# Reading an antibody interface with a YdhG-like protein

The starting design is an antibody Fv that sits against the strands and loops of a YdhG-like domain-containing protein, using both its heavy chain (HC) and its light chain (LC). Nothing here has been assayed: the structures and all effects on binding are a model's predictions.

Target sequence: MSKTVNDYIAGLSGTPAEVAKELHGAILAAGGTKDIVKWGHAVYEAGGPVCLIKAAKDHVTLGFWRGADMLDLDPRLAKGGGKGDMAYIKVKVVGEVDQAQMARLVARGIALNAEKGDPFKS

Starting design: VH: QVQLQESGAGLVKPSETLSLTCGVAGGLIGGSLWSWIRQPPGKGLEWIGEILVDFLPDYNPSLKSRVTISVDTSKSQFSLKLSSVTAADTAVYYCARSERGDRYGPYFEYWGQGTLVTVSS VL: DIQMTQSPSILSASVGDRVTITCRASQSIEKDLAWYQQKPGKAPTLVIYDASSLASGVPSRFSGTESGTEFTLTISSLQPDDFATYYCQQNSNVPFTFGQGTKLEIK

Numbering runs sequentially along each chain and follows no antibody scheme. Binder residues carry HC or LC, and residues without a prefix belong to the target.

One side of the interface gathers around W39. HC Y104 and LC F96 rest against it, while LC N91 and LC S92 hydrogen-bond to it through their backbones. Nearby, LC E30 forms a salt bridge with K38, and LC N93 bonds to the backbone of G40.

CDR-H2 covers another patch: HC F55 lies on K54 and T61, HC L56 follows A55 through K57, and HC D58 pairs with K54. From CDR-H3, HC E99 pairs with K83, and HC R103 reaches W65 and F120.

Each variant is compared with the reference, the best design so far, which at first is the starting design.

## Around W39

HC Y104S trades a CDR-H3 ring that leans on W39 for a small hydroxyl side chain. Versus the reference, this variant is predicted to be a far weaker binder. The model finds no reliable placement for it, so its contacts are unknown. Serine may offer too little to make up for the ring.

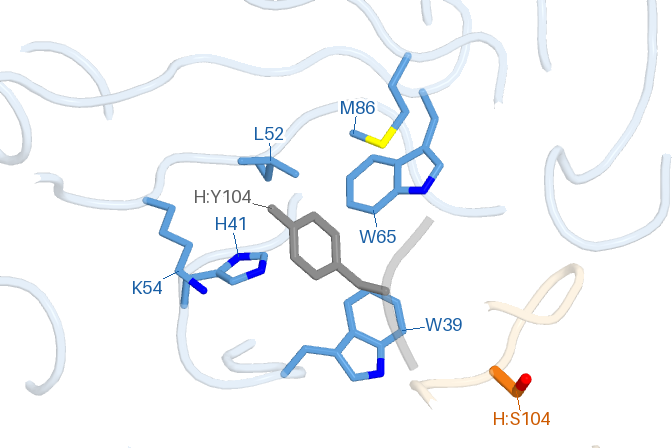
HC Y104S overlaid on the reference pose near W39, H41 and W65, with the old side chain gray, the new one orange and target residues blue. Throughout, dashed lines are the polar contacts of just the one model drawn; some don't hold up in repeat predictions, and the text doesn't count them.

LC S92T adds a methyl group to a CDR-L3 residue whose backbone bonds to the backbone of W39. In the model, the variant engages the target much less strongly than the reference does. No trustworthy pose emerges, but branching so close to the main chain could disturb that hydrogen bond.

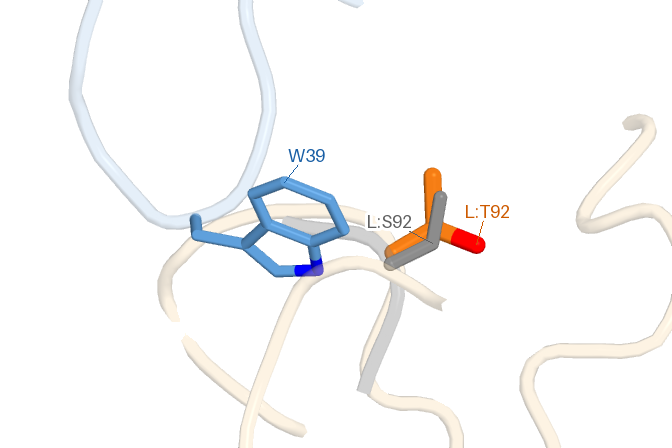
LC S92T overlaid on the reference pose beside W39.

As for HC Y104V, which replaces the ring on W39 with a compact hydrophobic group, the binder is expected to end up binding about as well as before. Valine touches both W39 and F120, and LC N93 gains a bond to the V37 backbone. An aromatic ring thus seems dispensable here. The reference keeps its tyrosine.

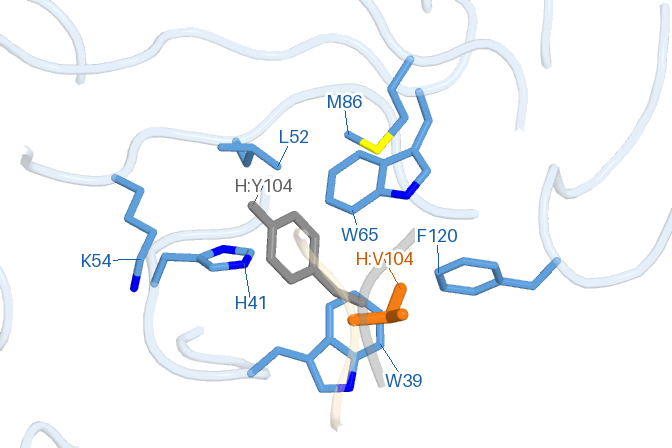
HC Y104V with nearby target residues, including W39, W65 and F120.

## CDR-H2 and the K54 strand

HC D54F puts a large ring in place of an aspartate that only grazes A56, H59 and K90. Modelled in complex with the target, this variant is seemingly a much weaker binder. Its pose is uncertain, and the old contacts do little to explain the loss. The loop may need a small or polar residue here to hold its shape.

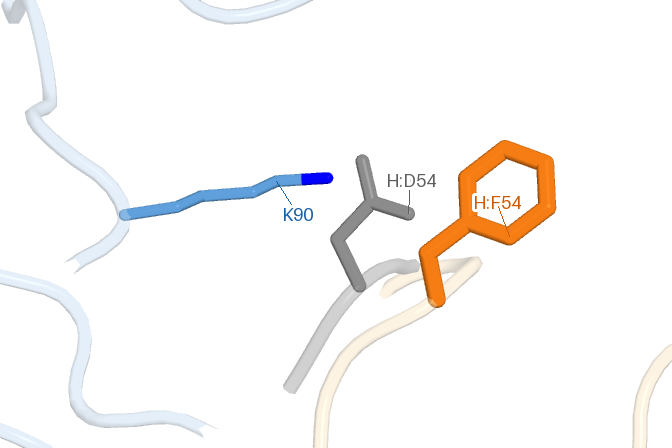
HC D54F overlaid on the reference pose near K90.

HC F55V shrinks the side chain that covers K54 and T61. With this replacement, the computed complex seems far more loosely bound. The binder has no dependable pose, and a plausible reason is that valine cannot span the surface that a flat ring covers.

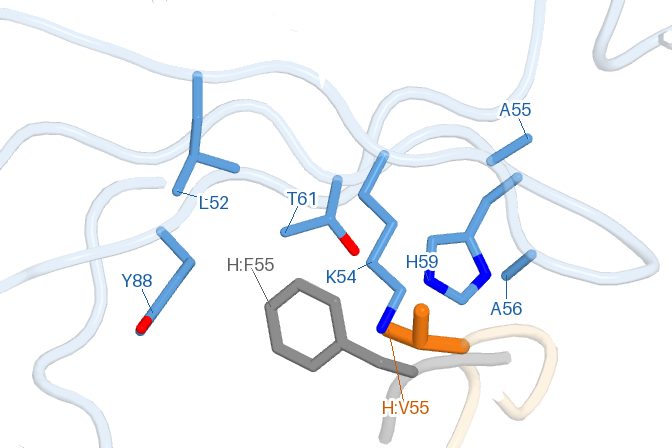
HC F55V among target residues including K54, A56 and T61.

Consider HC D58N, which turns the salt-bridge partner of K54 into a neutral amide. Relative to the reference, predicted affinity is raised. The bridge disappears and asparagine merely brushes W39 and G40, so new contacts do not account for the gain. Perhaps stripping water from the aspartate costs more than the ion pair repays. HC D58N is carried forward.

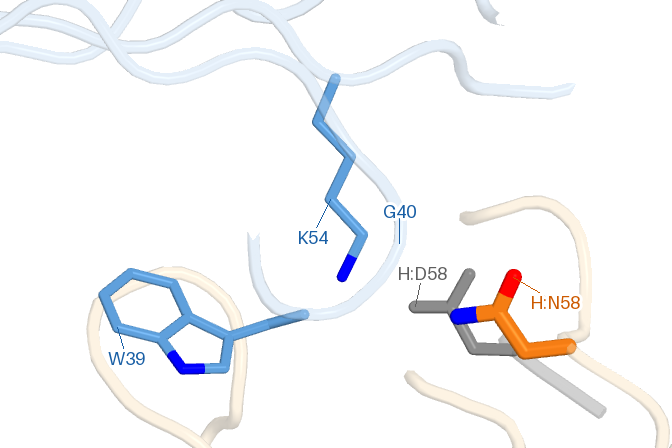
HC D58N beside W39, G40 and K54.

HC N58Y places a bulky aromatic at that same lightly touching position by W39 and G40. Versus the new reference, the variant is probably a much weaker binder, according to the model. It cannot be placed with confidence. A spot that accepts aspartate and asparagine may simply lack room for tyrosine.

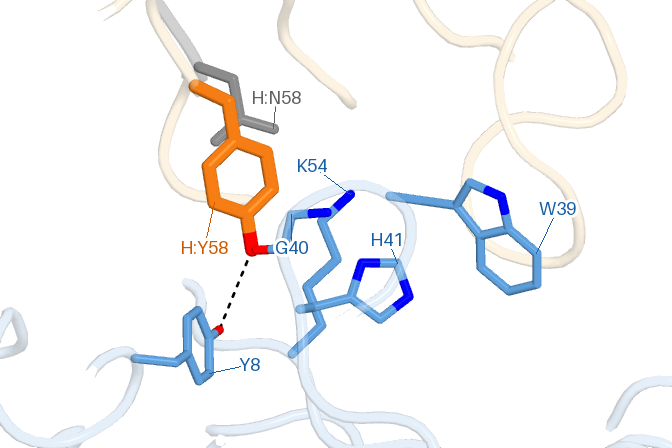
HC N58Y with Y8, W39, G40, H41 and K54.

## CDR-H3 and F120

HC Y104D introduces a short acid where tyrosine, in the current reference, only skims W39. The variant is predicted to engage the target more strongly than the reference does. Aspartate settles against F120, while LC K31 gains both packing with F120 and a hydrogen bond to its backbone. The acid may help position that lysine, or may just suit this site near the target's C-terminus. HC Y104D joins HC D58N in the reference.

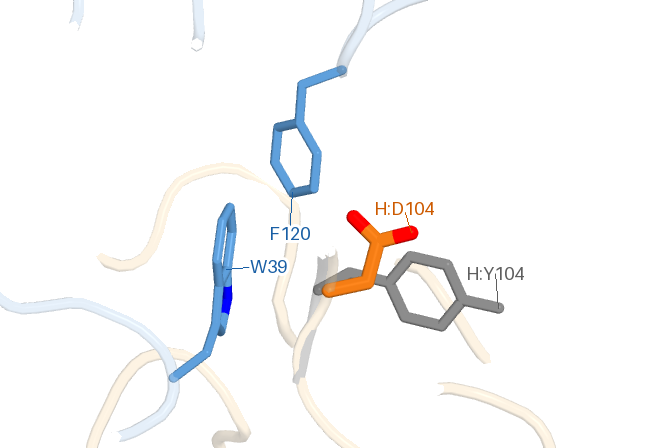
HC Y104D alongside W39 and F120.

As for HC D104I, which swaps that acid on F120 for a branched hydrocarbon, the modelled binder ends up binding far worse. Isoleucine still meets F120, but LC K31 loses its hold there and LC D32 loses a hydrogen bond to W39. Touching F120 is apparently not enough, and the effect on neighboring LC contacts may matter more than hydrophobic bulk.

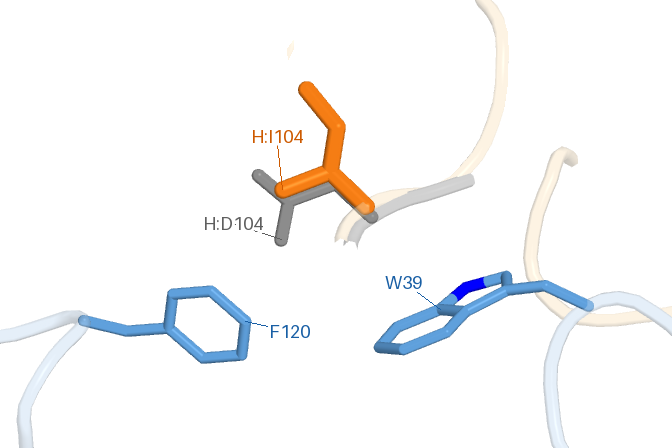
HC D104I alongside W39 and F120.

## The light chain at K38 and W39

LC S92L gives a longer, nonpolar side chain to the residue that pairs backbone to backbone with W39. Modelled on the target, the variant is seemingly a stronger binder. Leucine keeps that bond and lies against K38, and HC L52 comes into contact with K54. The gain comes despite the loss of the LC K31 contacts with F120 and the LC N93 bond to V37.

Leucine branches one carbon farther out than threonine, which may let it reach the hydrocarbon stem of K38 without crowding the backbone. The reference now also carries LC S92L.

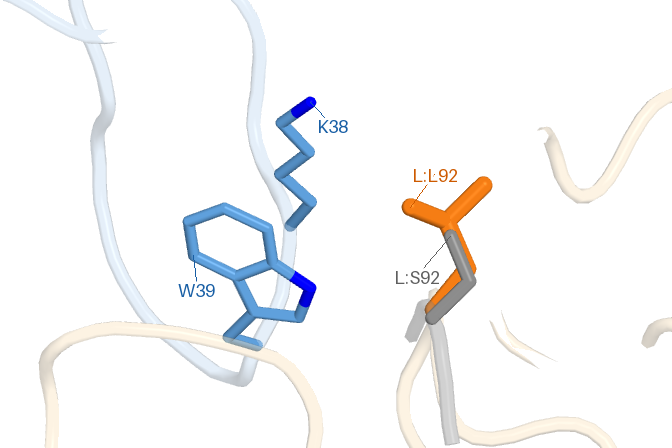
LC S92L next to K38 and W39.

LC D32T removes a CDR-L1 carboxylate that hydrogen-bonds to W39. With threonine there, the predicted complex seems more loosely bound. The new residue makes no lasting contact with the target, and HC L52 leaves K54. LC N91 gains a backbone bond to W39, but this apparently cannot replace the aspartate's well-placed acceptor.

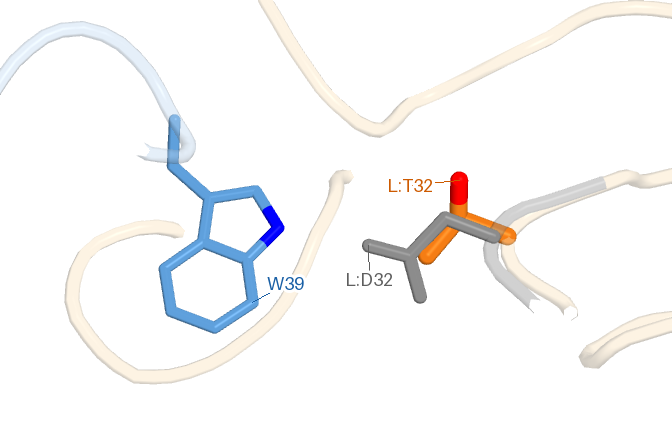
LC D32T next to W39.

## The CDR2 loops

HC L56W enlarges a leucine that rests on A55 and A56 and shares a backbone hydrogen bond with A55. The variant is computed to engage the target less strongly than the reference does. Tryptophan lies on K57 instead, HC D54 bonds backbone to backbone with K57, and HC F55 picks up A55, while HC L52 loses K54. The larger ring seems to shift the loop, trading the A55 bond for a poorer arrangement.

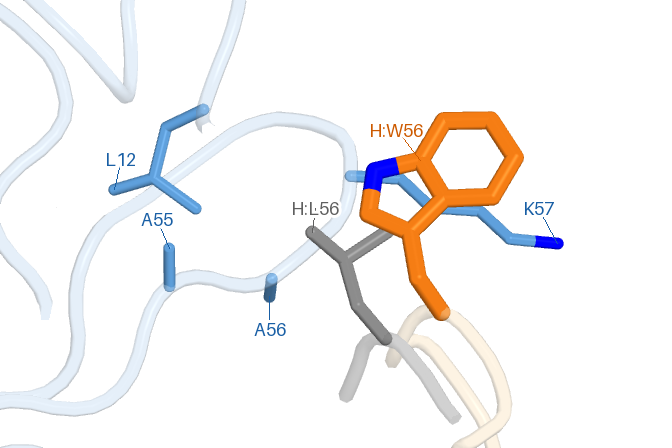
HC L56W with L12, A55, A56 and K57.

As for LC S53N, at a CDR-L2 position with no persistent target contact, the binder ends up with about the same predicted binding. Asparagine does not engage the target either, which likely explains the indifference. Serine stays.

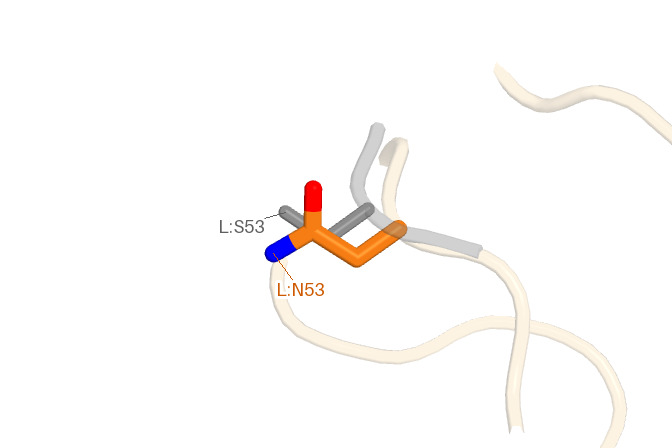
LC S53N, with no target residue near enough to draw.

HC F55Y adds a hydroxyl to the ring that now covers K54, A56 and T61. Modelled in the complex, this variant is seemingly no different as a binder. Tyrosine preserves the packing and adds a hydrogen bond to T61, which may only repay the hydroxyl's lost bonds to water. The reference retains phenylalanine.

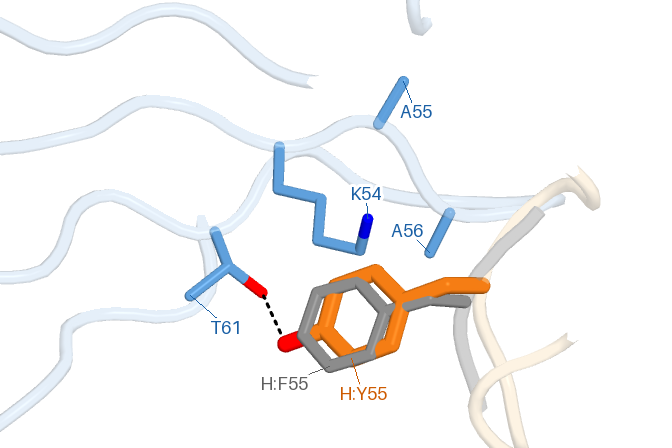
HC F55Y with K54, A55, A56 and T61.

## Packing at W39 and across the strands

LC F96L exchanges a ring that presses on W39 for an aliphatic side chain. With leucine, the modelled complex seems much more loosely bound. This residue no longer holds a contact with the target, HC L56 loses its bond and packing with A55, and HC L52 loses K54. New contacts from HC F55 to A55 and from HC R100 to Y88 do not compensate. The ring on W39 probably helps seat the whole Fv.

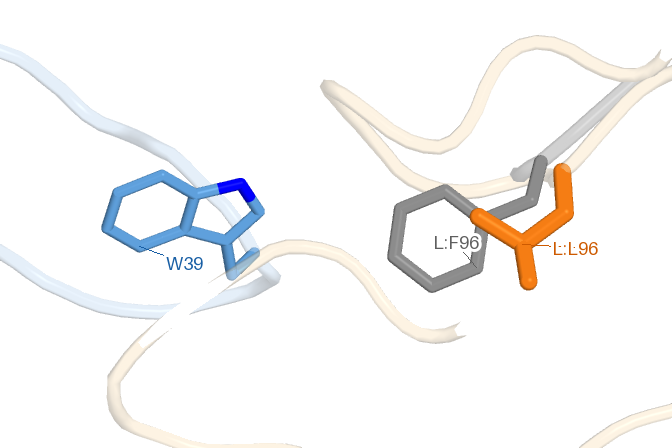
LC F96L beside W39.

Consider HC R103Y, replacing a CDR-H3 arginine that touches M86 and makes a backbone hydrogen bond to W65. Relative to the reference, computed affinity is lowered. Tyrosine spreads over L52, K54, T61, M86 and Y88, its backbone bonds to H41, and HC D104 gains a bond to W65. However, HC D102 loses its bonds to H41 and Y88, and HC L52 leaves K54. The ring appears to win its contacts by displacing more useful ones.

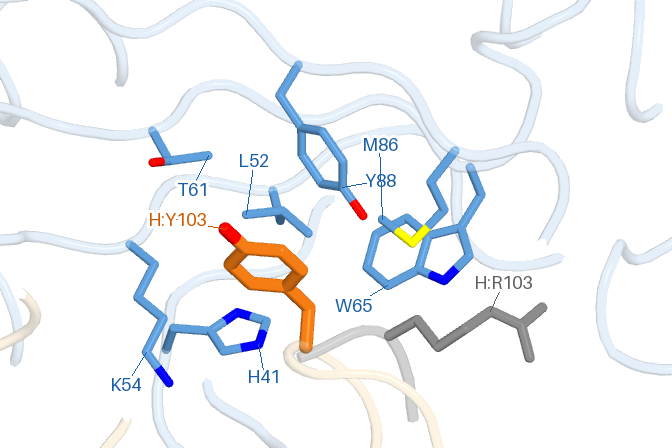
HC R103Y among target residues including H41, W65, M86 and Y88.

HC F55V, now made in the reference carrying HC D58N/Y104D and LC S92L, removes the ring from K54, A56 and T61. Versus that reference, the variant is predicted to be the weaker binder. Valine reaches only K54, and HC D102 forms a salt bridge with that lysine as HC L52 loses touch with it. The penalty is smaller than in the starting design, perhaps because the rest of the interface now holds the pose, but valine again looks too short.

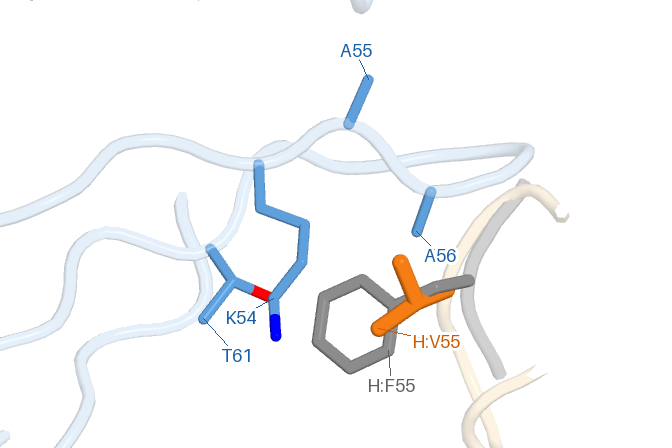
HC F55V with K54, A55, A56 and T61.

## What the target asks of a binder

The best design combines HC D58N/Y104D with LC S92L. It is predicted to bind far better than the start, with a confidently modelled interface.

Final design: VH: QVQLQESGAGLVKPSETLSLTCGVAGGLIGGSLWSWIRQPPGKGLEWIGEILVDFLPNYNPSLKSRVTISVDTSKSQFSLKLSSVTAADTAVYYCARSERGDRDGPYFEYWGQGTLVTVSS VL: DIQMTQSPSILSASVGDRVTITCRASQSIEKDLAWYQQKPGKAPTLVIYDASSLASGVPSRFSGTESGTEFTLTISSLQPDDFATYYCQQNLNVPFTFGQGTKLEIK

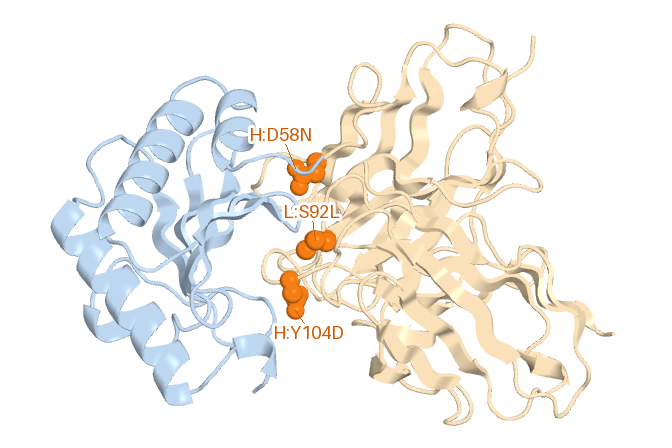
The whole final complex, with the target pale blue, the binder pale orange and side chains that differ from the start as orange spheres.

The predictions favor a binder that surrounds W39, with an aromatic ring at LC 96, a hydrogen-bonding aspartate at LC 32 and backbone pairing from LC 92. Leucine does best at LC 92, where it also lies on K38, the salt-bridge partner of LC E30. At HC 104, which touches W39 and F120 in the final design, aspartate is preferred to the other residues tried.

Along the K54 strand, they favor phenylalanine or tyrosine at HC 55, leucine at HC 56 with its backbone bonded to A55, and neutral asparagine at HC 58. In CDR-H3, they favor keeping HC R103 at W65 and M86, with HC D102 bonded to H41 and Y88.

The replacements to avoid, by these predictions, are large rings at HC 54, 56, 58 and 103, aliphatic substitutes for the rings at HC 55 and LC 96, serine or isoleucine at HC 104, and threonine at LC 32 or LC 92. An extra salt bridge, hydrogen bond or patch of packing does not reliably raise modelled affinity, so each is best judged by what happens to the contacts around it.